The target is a bacterial DUF4440 domain-containing protein.

Target sequence: MSPEEQLLRLEKEFAEAVVKNDPEAIARFVADDWIIIDADGGIVDKVRFLTVVKSHDLTHEIMESDDIRVRVYGDSAVVTTLTRTKGKFMRQDFSTQERSTDFFVKVDGRWQCVLTQLTRFAK

Starting minibinder sequence: SRLSPIAMFIFDVRGLSPDNREVFYDFYGGMNEVADDAGEFTEAELRAELQEVIDDTLAEFEKHVETEEDRKALEELKVHGQNLLEIVVRMKLQ

Computed backbone of the complex, before any changes:
Amino acid sequence: MSPEEQLLRLEKEFAEAVVKNDPEAIARFVADDWIIIDADGGIVDKVRFLTVVKSHDLTHEIMESDDIRVRVYGDSAVVTTLTRTKGKFMRQDFSTQERSTDFFVKVDGRWQCVLTQLTRFAK
Amino acid sequence: SRLSPIAMFIFDVRGLSPDNREVFYDFYGGMNEVADDAGEFTEAELRAELQEVIDDTLAEFEKHVETEEDRKALEELKVHGQNLLEIVVRMKLQ
């Protein structure tokens, strides 16, 4: 399986884990030092993200990606998507459409996401 | 809702009593209601509406402060409430 095919599969499996609201499954796809830089410039680390999933303060119903582009540079890779989400946070419904940029590193034969940058995709 | 859920992760509600968690849920709901109507406000009006939600939340949360953990959470709410206000205002300007 090519690195490109591996990363495409990982993006799909990550989205499935998020929609299952399964923090252990989510944790397997991201490195311990993973951060998200959100569309408003906020930064959330892995521990904080998993905390709100575990508490059920964040749930996802939909996470669907298209326009997925993979670029591999040895043991590093960049994946960009156009992703739609729907769910609840702190009892409030949300619905987003964002460009996602994910940086991956391959460590001990495994790809792990180390950074996700989100950009608001306004109509 | 126009607010990114990730921007709201800056609030750490771990260790809060159920009553104080309800105050945070009401805060987020109030901020979202104002943000959803942001187009109906001037910038000055938007800031005033958001500040009123913040001030009302602080007043309600302060009624429940009994421990050092509660006081730390109150101080974090003061800072993070203002940060969220600026995010909502920035969204209107876009």

Every structure and outcome described here is a computed prediction, and none rests on a binding measurement.

## Trial 1: Position 24

The first mutation is F to Q at position 24, in the binder's second helix, where the phenylalanine rests against target M90. The variant is expected to be a weaker binder than the starting design, so F24 stays. It cannot be placed on the target with confidence. A polar amide is probably a poor partner for the greasy side chain of M90.

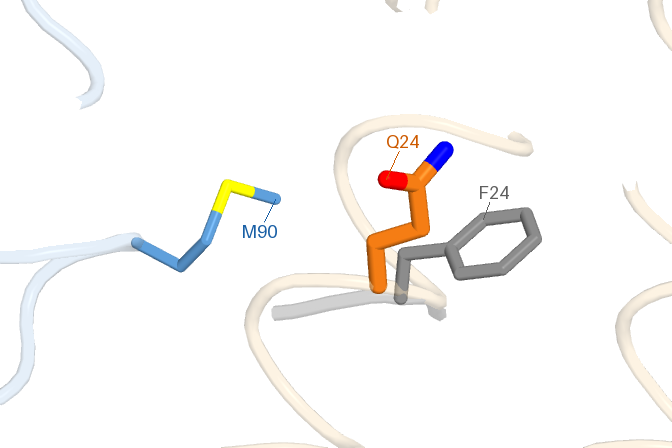
F to Q at position 24, with the old side chain in gray, the new one in orange and target M90 in blue. The close-ups each come from a single predicted structure, whose polar contacts are dashed; the description keeps to bonds found in a majority of the models.

## Trial 2: Position 5

In the binder's first helix, P5 lies against target F89. Changing P to M at position 5 leaves the score about level, and the mutation is not kept. The methionine only grazes target D38, which suggests that the proline's contact with F89 is dispensable.

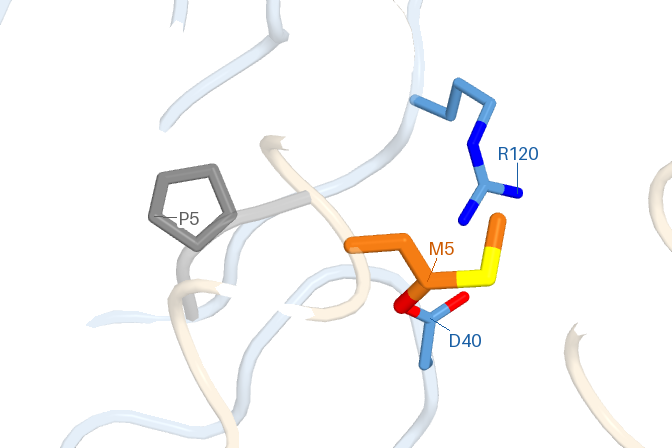
P to M at position 5, with the old binder overlaid on the new pose and target D40 and R120 shown.

## Trial 3: Position 12

This trial changes D to Y at position 12, a binder loop site in light contact with target R48. The result is inferior by the score and is set aside. No reliable binding arrangement emerges. Losing a negative charge near the arginine could be responsible, as could forcing a bulky ring into the loop.

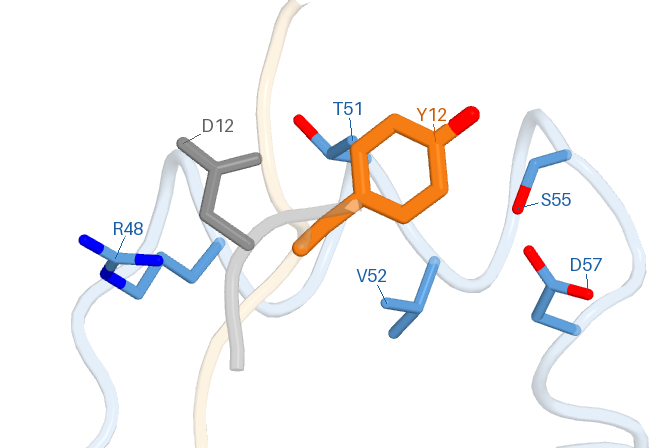
D to Y at position 12, with target R48, T51, V52, S55 and D57.

## Trial 4: Position 5

The binder's proline beside target F89 is replaced again, with P to L at position 5. Predicted binding is essentially unchanged, and proline stays. The leucine makes no lasting contact with the target. With two replacements tolerated, this side chain seems to contribute little.

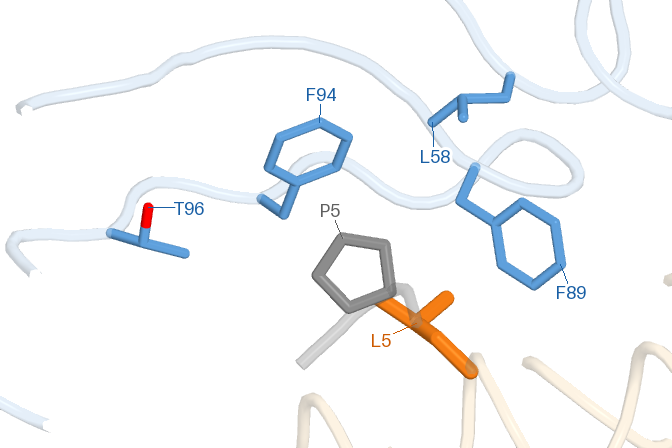
P to L at position 5, with target L58, F89, F94 and T96.

## Trial 5: Position 28

On the binder's second helix, Y28 sits against target F89, M90 and Q92. With Y to I at position 28, the design is expected to be a weaker binder, so the starting sequence remains the best design so far. The variant's placement is uncertain. A short, branched side chain plausibly cannot cover the surface that the broad tyrosine ring does.

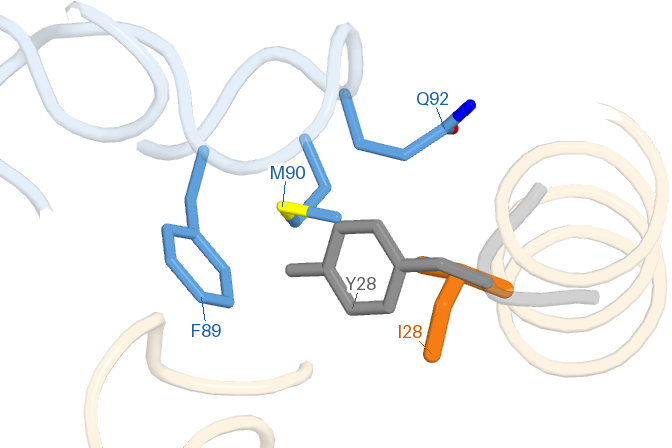
Y to I at position 28, with target F89, M90 and Q92.

## Trial 6: Position 29

Next comes G to N at position 29, where the binder's second helix brushes target Q92. By the score this variant is inferior, and glycine is retained. The modelled complex is too uncertain to supply contacts. One possibility is that the helix approaches the target too closely here to accommodate asparagine.

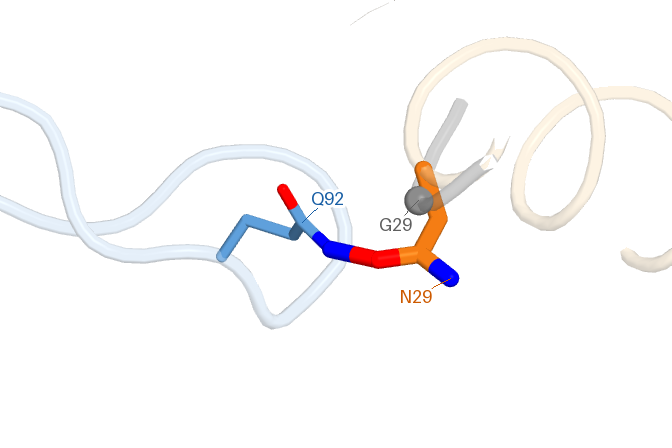
G to N at position 29, with target Q92.

## Trial 7: Position 24

The mutation F to M at position 24 replaces the binder ring that leans on target M90. This variant is expected to be a stronger binder and becomes the best design so far.

The methionine meets M90 only lightly, while binder D12 now settles against target R48. Methionine is nonpolar, unlike the glutamine tried earlier, and more flexible than phenylalanine. It may preserve the site's hydrophobic character while letting the binder seat itself differently.

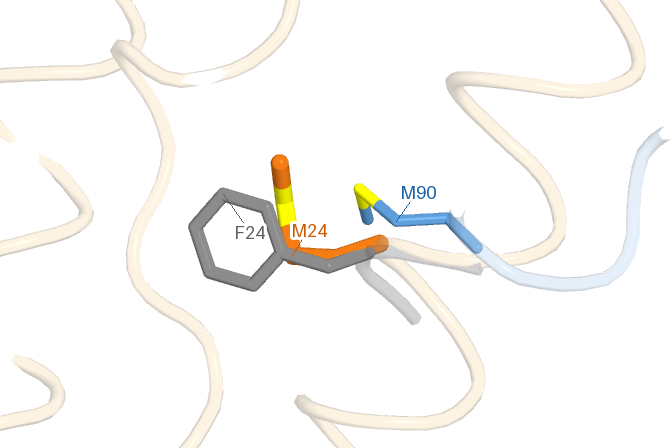
F to M at position 24, with target M90.

## Trial 8: Position 11

Binder loop residue F11 makes a backbone hydrogen bond to target R48. After changing F to V at position 11, the design is comparable by the score to the best design so far, which keeps F11.

Valine has no persistent target contact. Binder R21 gains a salt bridge to target D57, while binder F9 loses contact with target L58 and binder Y28 with target Q92. These shifts may roughly cancel.

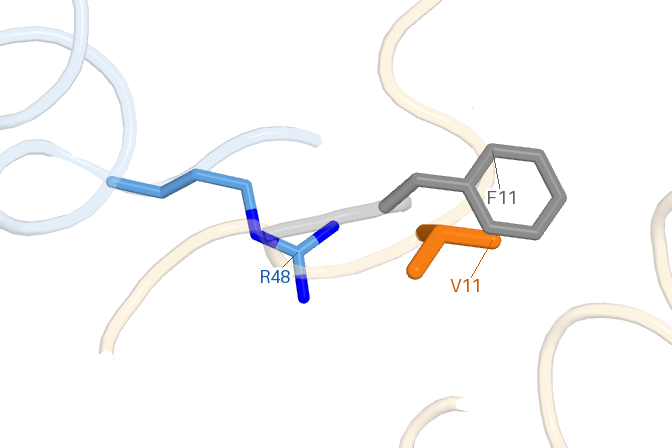
F to V at position 11, with target R48.

## Trial 9: Position 28

The mutation Y to I at position 28 is now tried in the binder carrying M24, where the tyrosine still contacts target F89, M90 and Q92. The variant is inferior by the score and is dropped.

Isoleucine reaches M90 and Q92 but misses F89, and a new salt bridge from binder R21 to target D57 does not compensate. The same outcome in both backgrounds suggests that the tyrosine's reach to the aromatic F89 matters.

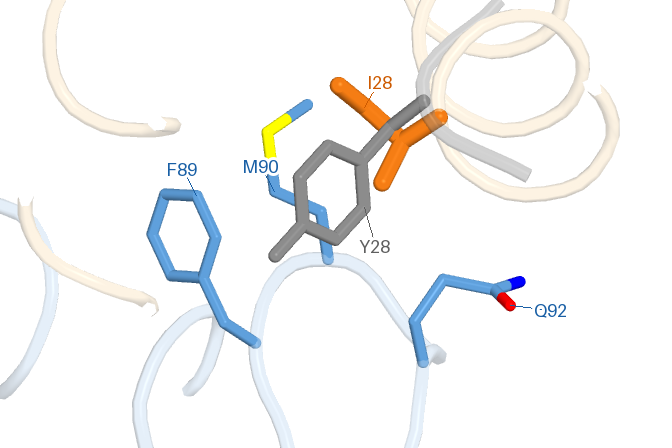
Y to I at position 28, shown with target F89, M90 and Q92.

## Trial 10: Positions 2, 11 and 28

Three binder mutations come together: R to I at position 2, F to E at position 11 and Y to T at position 28. Beforehand, loop residue R2 has no stable target partner, F11 makes its backbone hydrogen bond to target R48, and Y28 covers target F89, M90 and Q92. The combination is expected to be a much weaker binder and is not carried forward.

No trustworthy bound structure results. Removing the tyrosine is a reasonable suspect given the earlier trials, but the effect cannot be assigned to any one mutation.

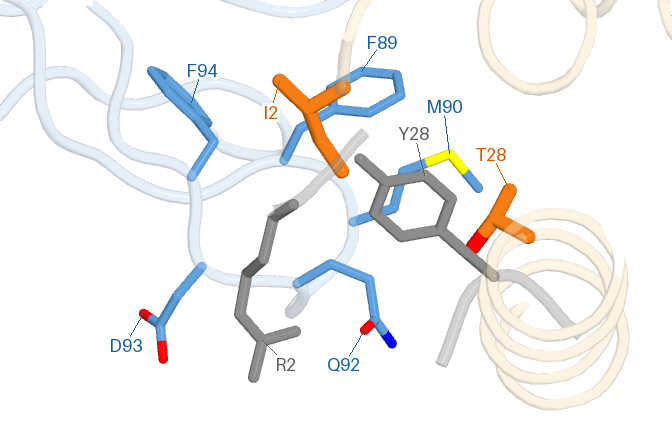
Y to T at position 28 and R to I at position 2, with target F89, M90, Q92, D93 and F94.

## Trial 11: Position 91

In the binder's fourth helix, M91 has no consistent contact with the target. Changing M to R at position 91 gives a design that is superior by the score, making it the best design so far.

The arginine forms a salt bridge with D40 in a target loop, which apparently outweighs its closeness to the positive target R120. Elsewhere, binder S4 gains a hydrogen bond to target D38, and binder I6 and M8 meet target G42 and M90, respectively. Binder A7 loses its backbone hydrogen bond to D38, and binder F9 parts from target L58. The new charge pair is the likeliest benefit, though these rearrangements may contribute.

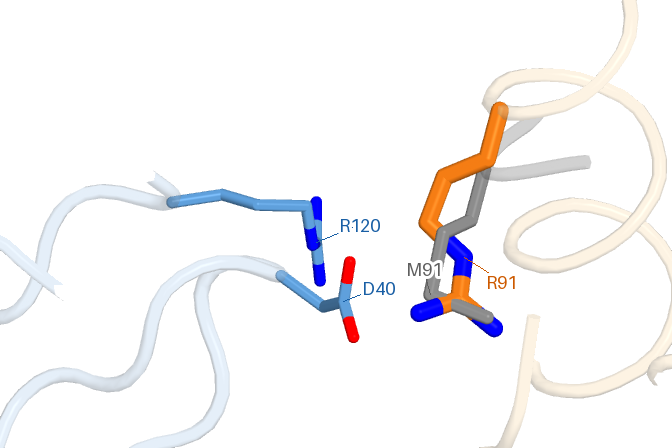
M to R at position 91, with target D40 and R120.

## Trial 12: Position 21

This trial makes the mutation R to I at position 21, in the binder's second helix, where the arginine currently has no firm target contact. Expected binding stays about the same, and R21 is kept. Isoleucine finds no partner either, consistent with a position that adds little to this interface.

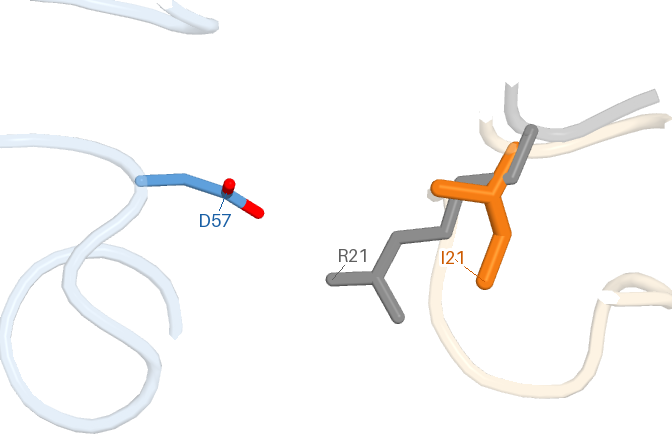
R to I at position 21, with target D57.

## Trial 13: Position 91

Binder R91 pairs with target D40 and lies near target R120. The mutation R to I at position 91 is expected to give a weaker binder, so arginine remains.

Isoleucine still touches D40 but cannot form a salt bridge. Also lost are a hydrogen bond from binder R2 to the backbone of target D93, the contact of binder M8 with target M90, and the backbone hydrogen bond between binder F11 and target R48. Since arginine outranks both methionine and isoleucine, this site probably rewards positive charge over nonpolar contact.

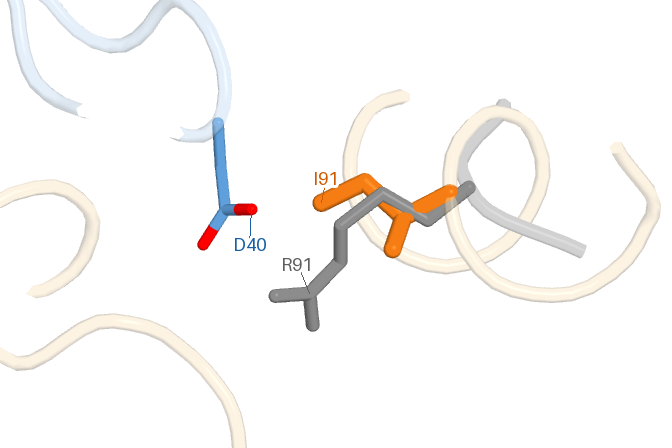
R to I at position 91, with the old binder overlaid on the new pose and target D40 shown.

## Trial 14: Position 9

From the binder's first helix, F9 nestles among target V44, R48, F49, V52 and F89 and makes a backbone hydrogen bond to R48. With F to M at position 9, the design is expected to be a much stronger binder and takes over as the best design so far.

Methionine keeps the hydrogen bond and the nonpolar partners, giving up only the packing against R48. Binder I6 now reaches target F49, and binder A7 regains its backbone hydrogen bond to target D38. A flexible chain may fit this hydrophobic patch more easily than a rigid ring, allowing neighboring residues to settle in.

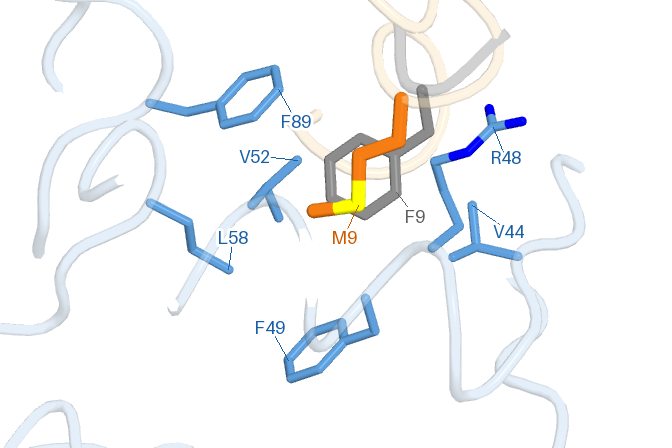
F to M at position 9, with target V44, R48, F49, V52, L58 and F89.

## Trial 15: Position 11

The next mutation is F to D at position 11, where the binder loop now only skims target R48. The variant is far inferior by the score and is discarded.

Aspartate makes no sustained contact, even with the positive R48. Binder P5 loses target F89, and binder I6 loses target G42 and F49. New contacts from binder I10, R21 and N32 to target G42, D57 and Q92, respectively, do not make up the difference. Valine was tolerated here in an earlier background, so introducing a charge, more than removing the ring, may disturb the adjoining first helix.

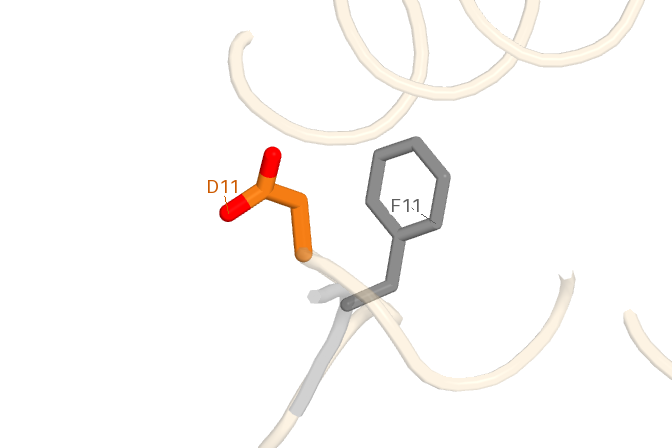
F to D at position 11, with no target residue near enough to be drawn.

## Trial 16: Positions 11, 12 and 14

One binder loop receives F to M at position 11, D to G at position 12 and R to S at position 14. Beforehand, F11 grazes target R48, D12 rests against it, and R14 brushes target T51. The combination is superior by the score, and all three mutations are kept.

M11 and G12 contact R48 only lightly, as S14 does T51. Binder M8 trades target M90 for Q92, binder V13 meets M90, and binder R21 forms a salt bridge with target D57. Binder I6 loses target G42, and binder Y25 loses its hydrogen bond to D57. The loop may adopt a more suitable shape, but the contacts offer no clear explanation, and no mutation can be credited alone.

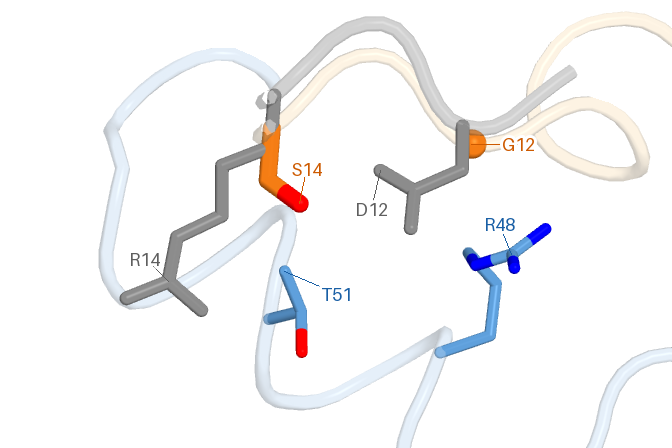
D to G at position 12 and R to S at position 14, with target R48 and T51.

## The resulting design

The best design overall is that of trial 16, which is expected to be a much stronger binder than the start and has a confidently predicted interface. It carries M9, M11, G12, S14, M24 and R91.

Final sequence: SRLSPIAMMIMGVSGLSPDNREVMYDFYGGMNEVADDAGEFTEAELRAELQEVIDDTLAEFEKHVETEEDRKALEELKVHGQNLLEIVVRRKLQ

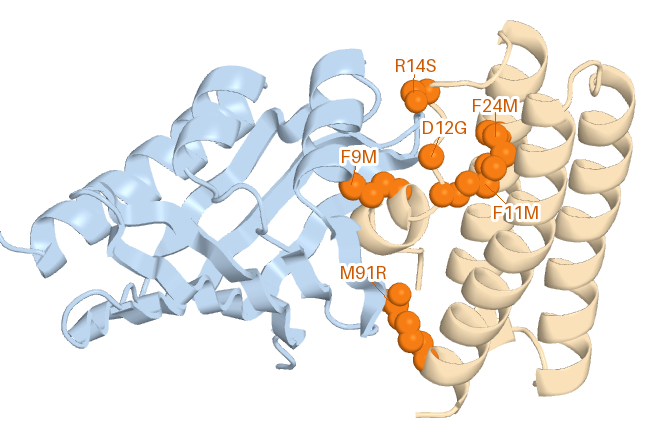
The final complex, with the target in pale blue, the binder in pale orange and side chains that differ from the start as orange spheres.

The predictions favor a binder whose first helix presents nonpolar side chains at positions 6, 8, 9 and 10, above all a flexible methionine at 9 against target V44, F49, V52, L58 and F89. On the second helix, they favor methionine at 24 and tyrosine at 28, the latter spanning target F89, M90 and Q92. Binder E22 and Y25 engage target R91, although neither was varied. On the fourth helix, arginine at binder position 91 is preferred opposite target D40.

Binder positions 5 and 21 appear tolerant of the replacements tried, and position 11 does best with a nonpolar residue. The predictions argue against aspartate at 11, tyrosine at 12, glutamine at 24, a small branched residue at 28, asparagine at 29 and a nonpolar side chain at 91.